Designing a minibinder against Penicillium penitrem biosynthesis cluster 1 protein I

The target is penitrem biosynthesis cluster 1 protein I, from Penicillium: MSSFKSQCEIIIDKPAHVVYDFVTTVSNWIGIHPACKGIEGDDGLDKEATVGLRFTETIDVRGWVFQCHWEVRKMVKDQYFEFSLPTDFILPPVYNTIITYIFDPIGDNKTRFIRTMINCTNADATPEQKADFADTDMHTDYLNAVKARLEMS

The starting binder is: SFLYSFLANANAGELKAFLAEMKALVEKAMSKLKARQAQGKVPKEIVEALQAEANDFYAKVDEIAKTGDKEKLKKLILQYQQLMAKIQKQL

Co-folded model of the target and the binder:
């Protein structure tokens, strides 16, 4: 059993509550994250998520289409947003993926926006897999897309 | 994504192990579903439909394990996830 962490961050020229409200409204991810092709679920996708909200994100990574069945685990207003796979959804060799967003204010009008991903696996990682876990380019692209969208408004 | 790099670079042994693990997880989920049917909590018709979907999935696992066909594997992964989501709604 192994876990692998990656992290990236940027500075967004908006208050933390603006970044938090955008990111925690999960329907906003469509068209922003380069891999995100859809978000489906019950009511609550068009407003701030709540703990226990389940939704399915369809992602396309270089022709490999996956469904990520997310459940919201923790929210701290304007500060913290965490979701992970429900224990009843497994795509081997990954038994859990935990995504954490932190919204650290810098004065009144800037946010240090941090994304952490932890992948929990049942298999030992090859050197190539370790390099892939450490690669944050796509995730940094997502953070920059959020920045671009929010700073345009 | 982690899974893209793993699947794109899997050798024959790694692919077979991945397929076997997906199959085992569907079998386990179907076993739990049948236990709930025995308790009267899931209609027989629903279980029969999901068993038919599982059988189709198992056949494709066996085919892909023999051929190594990565394009068919891409479709199988989506099928797996959709099937597991349907089963989990009943558990």
């Amino acid at each position: 059993m192994s876990s692998f962490k990656s992290q990236c961050e940027i500075i967004i020229d908006k208050p933390a509550h603006v970044v938090y409200d955008f990111v925690t409204t999960v329907s906003n991810w469509i068209g922003i994250h380069p891999a995100c092709k859809g978000i489906e679920g019950d009511d609550g996708l068009d407003k701030e998520a709540t703990v226990g909200l389940r939704f399915t994100e369809t992602i396309d990574v270089r022709g490999w289409v996956f469904q990520c069945h997310w459940e919201v685990r923790k929210m701290v207003k304007d500060q913290y947003f965490e979701f992970s796979l429900p224990t009843d959804f497994i795509l081997p060799p990954v038994y859990n993926t935990i995504i954490t967003y932190i919204f650290d204010p810098i004065g009144d009008n800037k946010t240090r926006f941090i994304r952490t991903m932890i992948n929990c696996t049942n298999a030992d990682a090859t050197p190539e897999q370790k390099a892939d876990f450490a690669d944050t380019d796509m995730h940094t692209d997502y953070l920059n897309a959020v920045k671009a969208r929010l700073e345009m408004s | 994504s982690f899974l893209y790099s793993f699947l794109a670079n899997a050798n024959a042994g790694e692919l077979k192990a991945f397929l076997a693990e997906m199959k085992a997880l569907v079998e386990k989920a179907m076993s739990k579903l049948k236990a709930r049917q025995a308790q009267g909590k899931v209609p027989k018709e629903i279980v029969e439909a999901l068993q038919a979907e599982a059988n189709d999935f198992y056949a494709k696992v066996d085919e892909i394990a023999k051929t190594g066909d990565k394009e068919k594997l891409k479709k199988l992964i989506l099928q797996y996830q959709q099937l597991m989501a349907k089963i989990q709604k009943q558990l």

All structures and changes in binding described here are computed predictions rather than measurements.

The first step, K74Y+I77L+Q88Y, is expected to weaken binding relative to the start. All three edits sit on binder helix 4, where K74 lies against target G63 and W64, I77 meets target W64, F66 and L91, and Q88 hydrogen-bonds to the backbone of target D88. The variant cannot be placed reliably on the target, so we can neither read its contacts nor blame one edit. The start remains the incumbent.

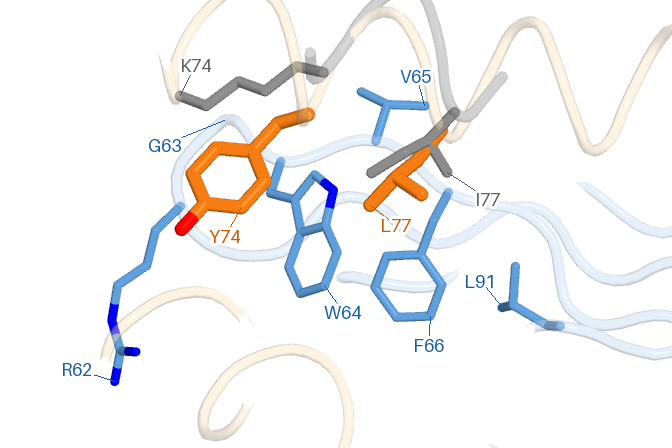
I77L and K74Y near target G63, W64, F66 and L91, with old side chains gray, new ones orange and target residues blue. Here and below, any dashes link polar atoms that lie close in one sampled model; the text counts only contacts that most of the models share.

The binder bearing L7Y is predicted to outperform the incumbent by a wide margin. On helix 1, the leucine touches only target W64. The tyrosine keeps that contact, extends to target L91, P92 and P93, and hydrogen-bonds to the P92 backbone. Proline-rich loops offer nonpolar rings beside exposed carbonyls, which probably suits an aromatic ring tipped with a hydroxyl. L7Y is carried forward.

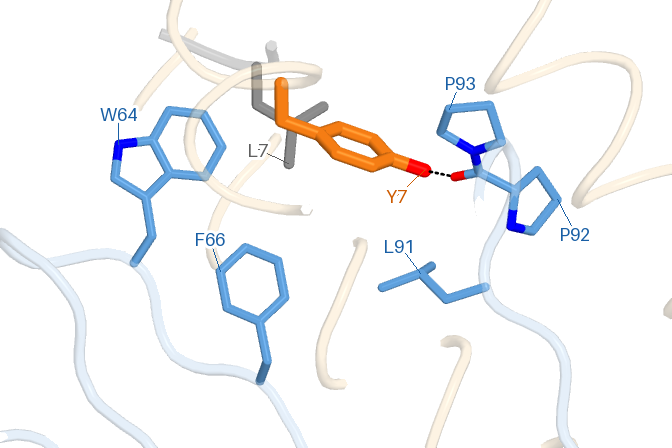
L7Y beside target W64, F66, L91, P92 and P93.

For the Y4W+F6K+Y7F variant, we'd expect binding to be far weaker than the incumbent's. Binder Y4 normally rests on target V61, R62 and W64, while F6 covers a patch including target P93, V94 and F133. Putting a charge on that patch, removing the Y7 hydroxyl or enlarging residue 4 could each hurt, but there is no trustworthy pose to examine. The edits are dropped.

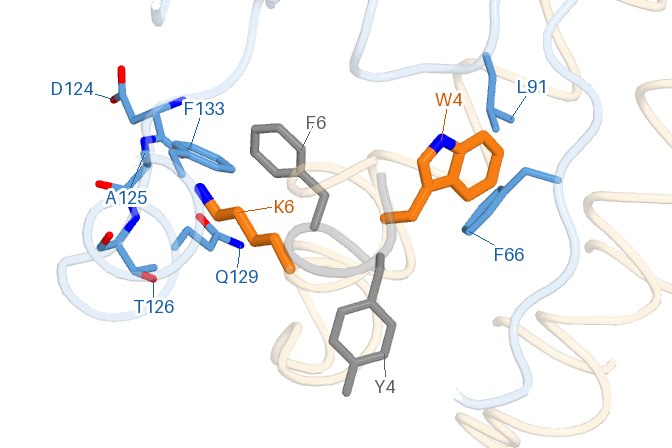
F6K and Y4W, laid onto the earlier design's pose, with target F66, L91, Q129 and F133.

F6Y+N55D is expected to leave binding as is. The new hydroxyl at binder position 6 hydrogen-bonds to target T121 and the A123 backbone, while contact with target V94 goes. Those bonds may only repay the cost of taking the hydroxyl out of water. Binder residue 55, on helix 3, has no lasting contact in either form. Neither edit is kept.

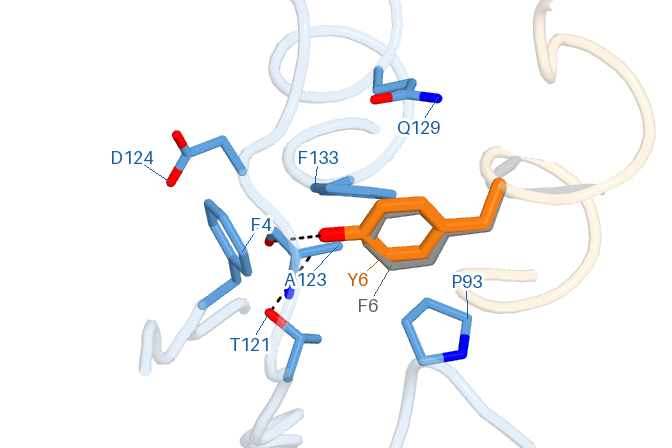
F6Y among target P93, T121, A123, Q129 and F133.

The binder bearing F2Y+Y80F is predicted to perform like the incumbent, which stays. At position 2, tyrosine trades target V94 and T121 for M117 while holding on to F4, N119 and F133. On helix 4, F80 gives up the hydrogen bond to the target I90 backbone but still lies against L91 and P92.

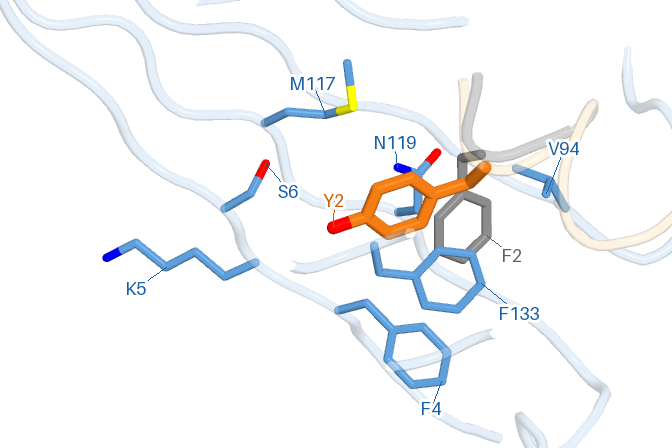
F2Y with target F4, V94, M117, N119 and F133.

For Y80F alone, we'd expect binding on par with the incumbent's. The bond to the target I90 backbone again disappears and the ring again stays on L91 and P92. With the edit isolated, we can infer that this hydroxyl adds little, however tidy its bond looks. The incumbent keeps Y80.

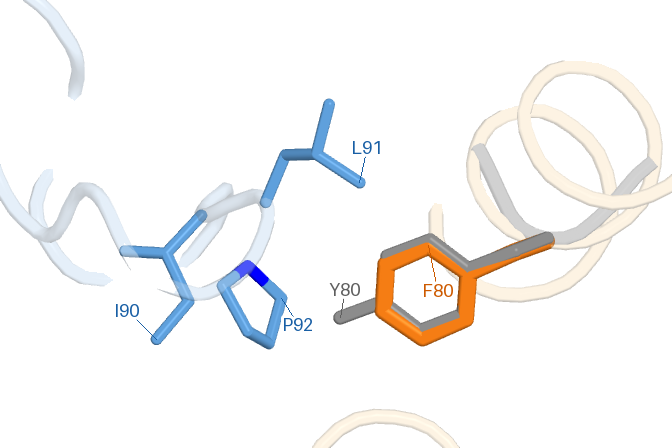
Y80F against target I90, L91 and P92.

S5A+Q39E+I77V is expected to make no real difference to binding and is set aside. Binder A5 loses the serine's hydrogen bond to target D132 but nestles against Q129, D132 and F133. The shorter V77 lets go of target W64 and retains F66 and L91, while binder residue 39 makes no steady contact. Modest trimming seems tolerable at positions 5 and 77.

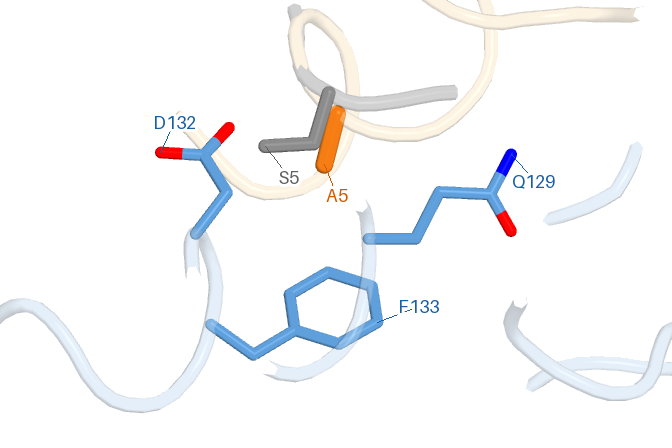
S5A next to target Q129, D132 and F133.

The binder bearing F2A is predicted to match the incumbent. The phenylalanine touches target F4, V94, N119, T121 and F133, whereas alanine reaches only F133. Elsewhere, binder Y4 gains a hydrogen bond to target R62, and both Y4 and Y7 pick up target F66. Either the ring contributes little or these adjustments make up for it. F2 stays.

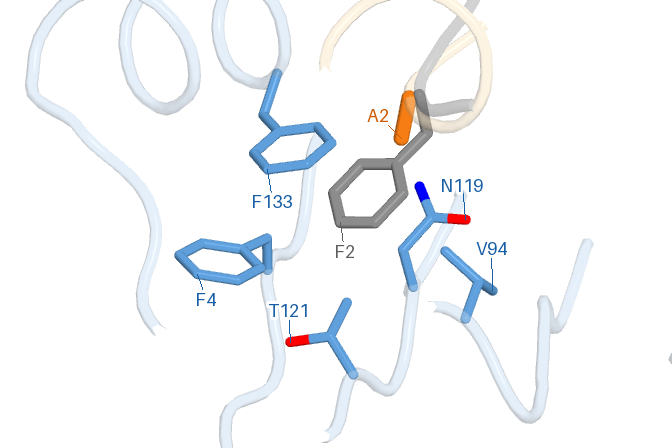
F2A with target F4, V94, N119, T121 and F133.

For the S1I+F18R+K70F variant, we'd expect binding much like the incumbent's. Binder residue 1 shifts from target V61 to R62 and D132, R18 touches target P93 as the phenylalanine does, and F70 settles onto target W64, which the lysine only grazes. Binder N9 also gains a hydrogen bond to target D132. The added contacts bring no net predicted benefit, and the edits are left behind.

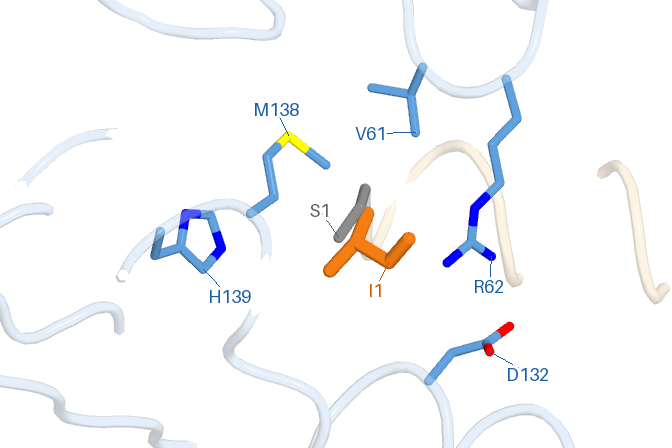
S1I near target V61, R62 and D132.

A17R+M22W is expected to improve binding. Both edits are on helix 2. M22 touches only target P92, whereas W22 spans L91 and P92 and hydrogen-bonds to the P92 backbone. Binder Y7 also gains target F66 and a bond to the L91 backbone. R17 merely brushes target A123, so the tryptophan, another ring carrying a donor, looks the likelier contributor, though this step does not separate them. Both join the incumbent.

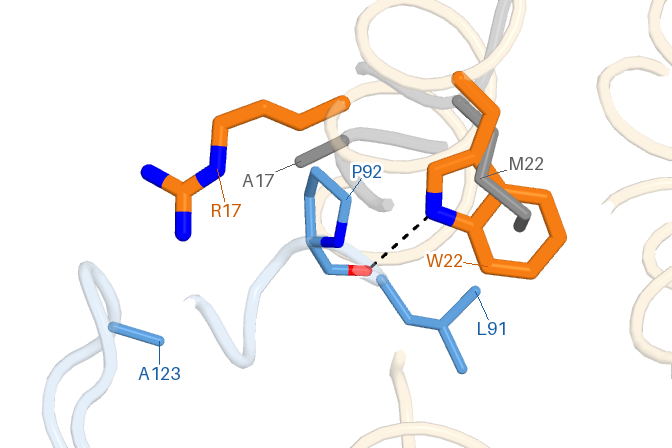
M22W and A17R with target L91, P92 and A123.

The binder bearing F2V+F6I+E14Q is predicted to outperform the incumbent. The smaller helix 1 residues cover less ground, with V2 on target N119 and F133 and I6 on target P93 and F133. On helix 2, E14 has no stable partner, but Q14 hydrogen-bonds to target Q129 and the D124 backbone. An amide can donate where a carboxylate cannot, and shedding a negative charge may help near the target's acidic residues. No edit can be credited alone, and all three are carried forward.

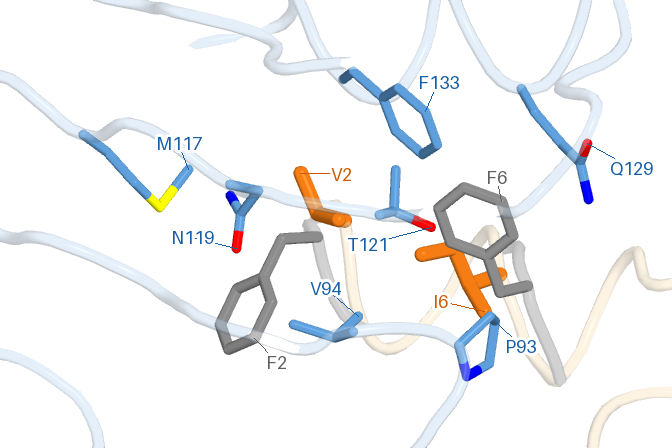
F6I and F2V facing target P93, V94, N119, T121 and F133.

For the A85V variant, we'd expect binding level with the incumbent's. On helix 4, alanine scarcely reaches target F89 and valine makes proper contact with it. That small patch of added nonpolar contact apparently counts for little, and A85 stays.

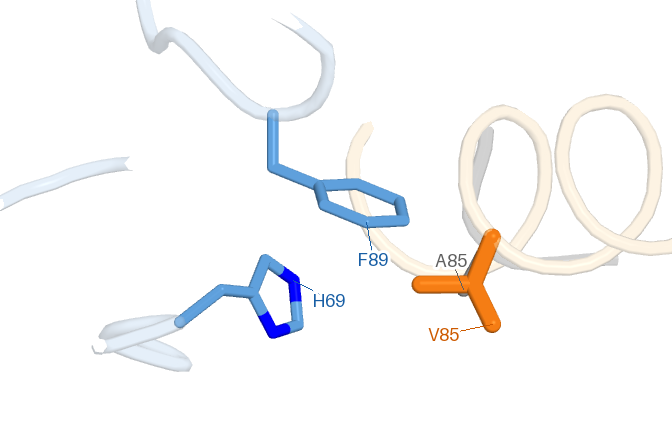
A85V beside target H69 and F89.

Y7F+W22L is expected to weaken binding severely. F7 still touches target W64, F66, L91 and P93, but cannot hydrogen-bond to the L91 and P92 backbone. L22 retains contact with target P92 while losing both L91 and the indole's backbone bond. Since the ring contacts at position 7 survive, the missing donors are a plausible cause, although the lost bulk at 22 may matter too. The incumbent stands.

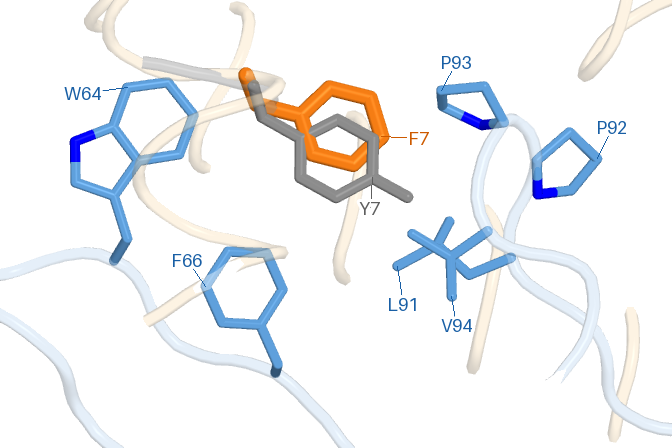
Y7F among target W64, F66, L91, P92 and P93.

The binder bearing V2M is predicted to do about as well as the incumbent. Methionine keeps target N119 and F133 and adds T121, while binder Y7 loses its bond to the target P92 backbone but not the one to L91. As with F2A, side-chain size at position 2 seems to matter little. V2 is retained.

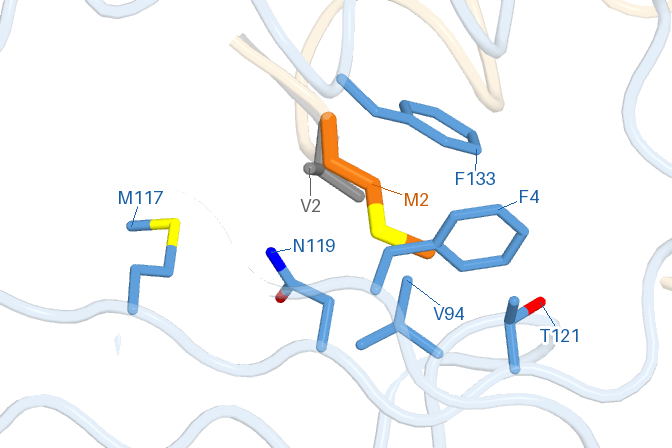
V2M with target N119, T121 and F133.

For the V2W+W22M variant, we'd expect weaker binding than the incumbent's. W2 adds target V94 and M117 and a hydrogen bond to N119. M22, however, gives up target L91 and the P92 backbone bond, and binder Y7 loses its bond to target L91. Given the tolerance seen at position 2, removing W22 is the likelier cause, though it is not isolated. Both edits are discarded.

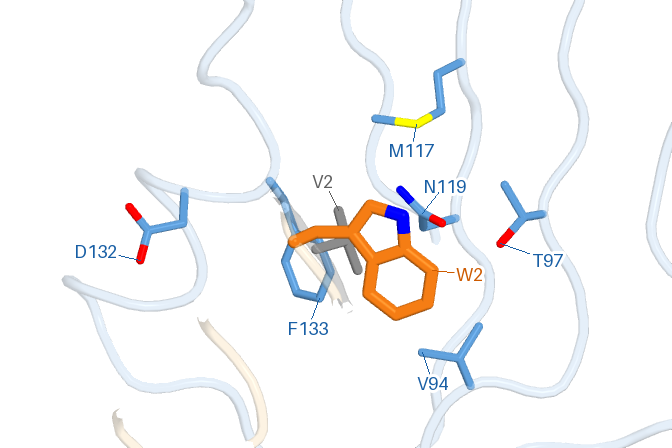
V2W against target V94, M117, N119 and F133.

K74V is expected to weaken binding and is not adopted. Lysine and valine both touch target W64, so the contacts do not explain the result. The long lysine chain may cover the indole better, or the beta-branched valine may sit less comfortably in helix 4. The earlier variant containing K74Y also fares worse, which is consistent with a preference for lysine.

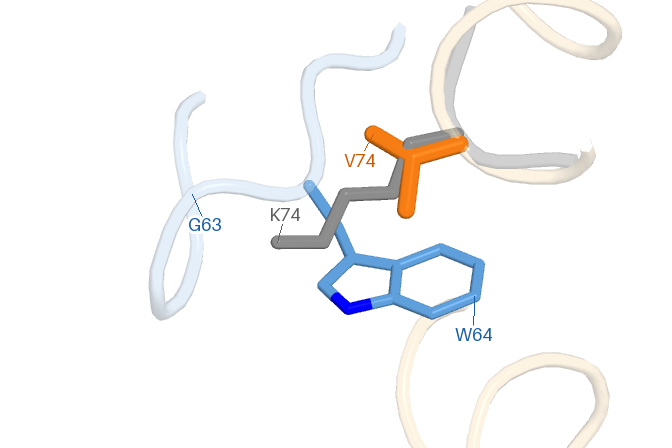
K74V next to target G63 and W64.

The binder bearing V2G+Q14E is predicted to underperform the incumbent, which stays. G2 only skims target D132 and F133, and E14 loses the glutamine's hydrogen bonds to target D124 and Q129. This fits a preference for a neutral amide at position 14, but glycine could also loosen the start of helix 1, so the cause remains open.

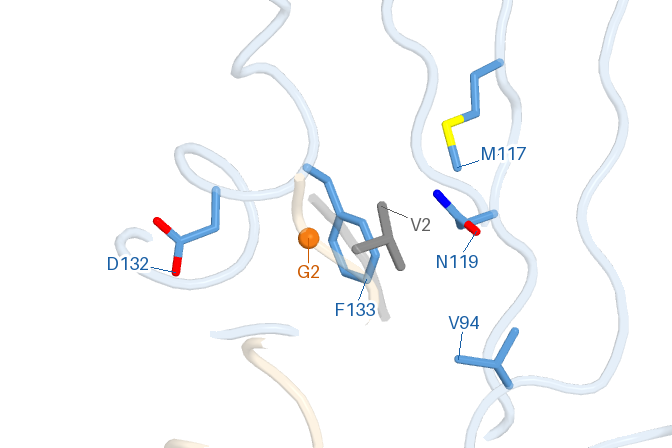
V2G near target N119, D132 and F133.

For the I6Y+A10M variant, we'd expect binding to fall short of the incumbent's. Y6 keeps target P93 and F133, adds V94, T121 and A125, and hydrogen-bonds to T121 and the A123 backbone. Binder residue 10, in a loop, hardly touches target Q129 in either form. Binder N9 loses its bond to target D132, but the contacts offer no clear explanation for the decline. Neither edit is kept.

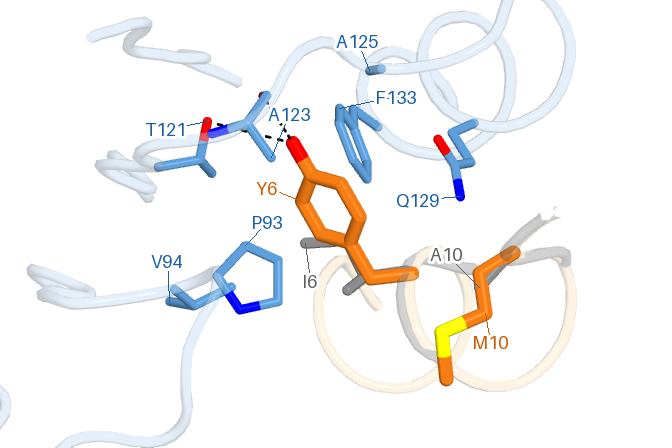
I6Y and A10M with target P93, T121, A123, Q129 and F133.

The best design overall is the start with F2V+F6I+L7Y+E14Q+A17R+M22W. Its interface is modelled with confidence, and it is predicted to bind far better than the start. Its sequence is: SVLYSIYANANAGQLKRFLAEWKALVEKAMSKLKARQAQGKVPKEIVEALQAEANDFYAKVDEIAKTGDKEKLKKLILQYQQLMAKIQKQL

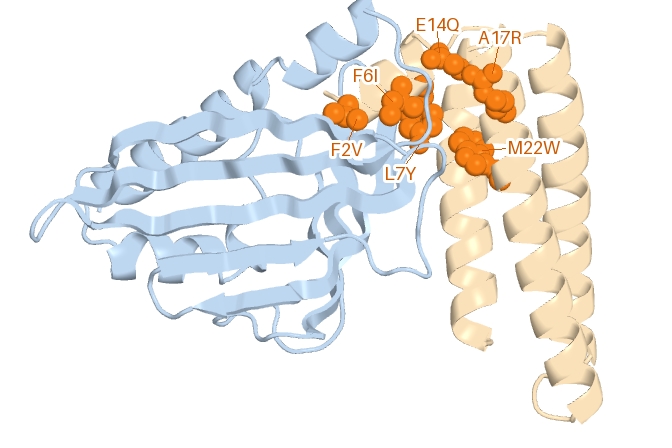
The whole final complex, with the target pale blue, the binder pale orange and side chains that differ from the start as orange spheres.

Above all, the predictions favor aromatic side chains that can both lie against the target's L91, P92 and P93 loop and donate hydrogen bonds to its backbone. Tyrosine at binder position 7 has the clearest support, and the case for tryptophan at 22 rests on combined edits. Around them, the best design covers target W64 and F66 with binder L3, Y4, L73, K74 and I77, among which lysine at 74 is favored over valine. On the other flank, the predictions favor glutamine at 14, facing target D124 and Q129, in combination with compact nonpolar residues at binder positions 2 and 6 against target F133.

They disfavor replacing Y7 and W22 with residues that cannot donate, and give reason for caution over lysine at 6, glutamate at 14 and glycine at 2, although those appear only alongside other edits. Extra bulk at binder positions 2, 70 or 85 and hydroxyl-mediated bonds at 6 or 80 show no predicted advantage, so a longer list of contacts is not by itself a reason to expect tighter binding to this target.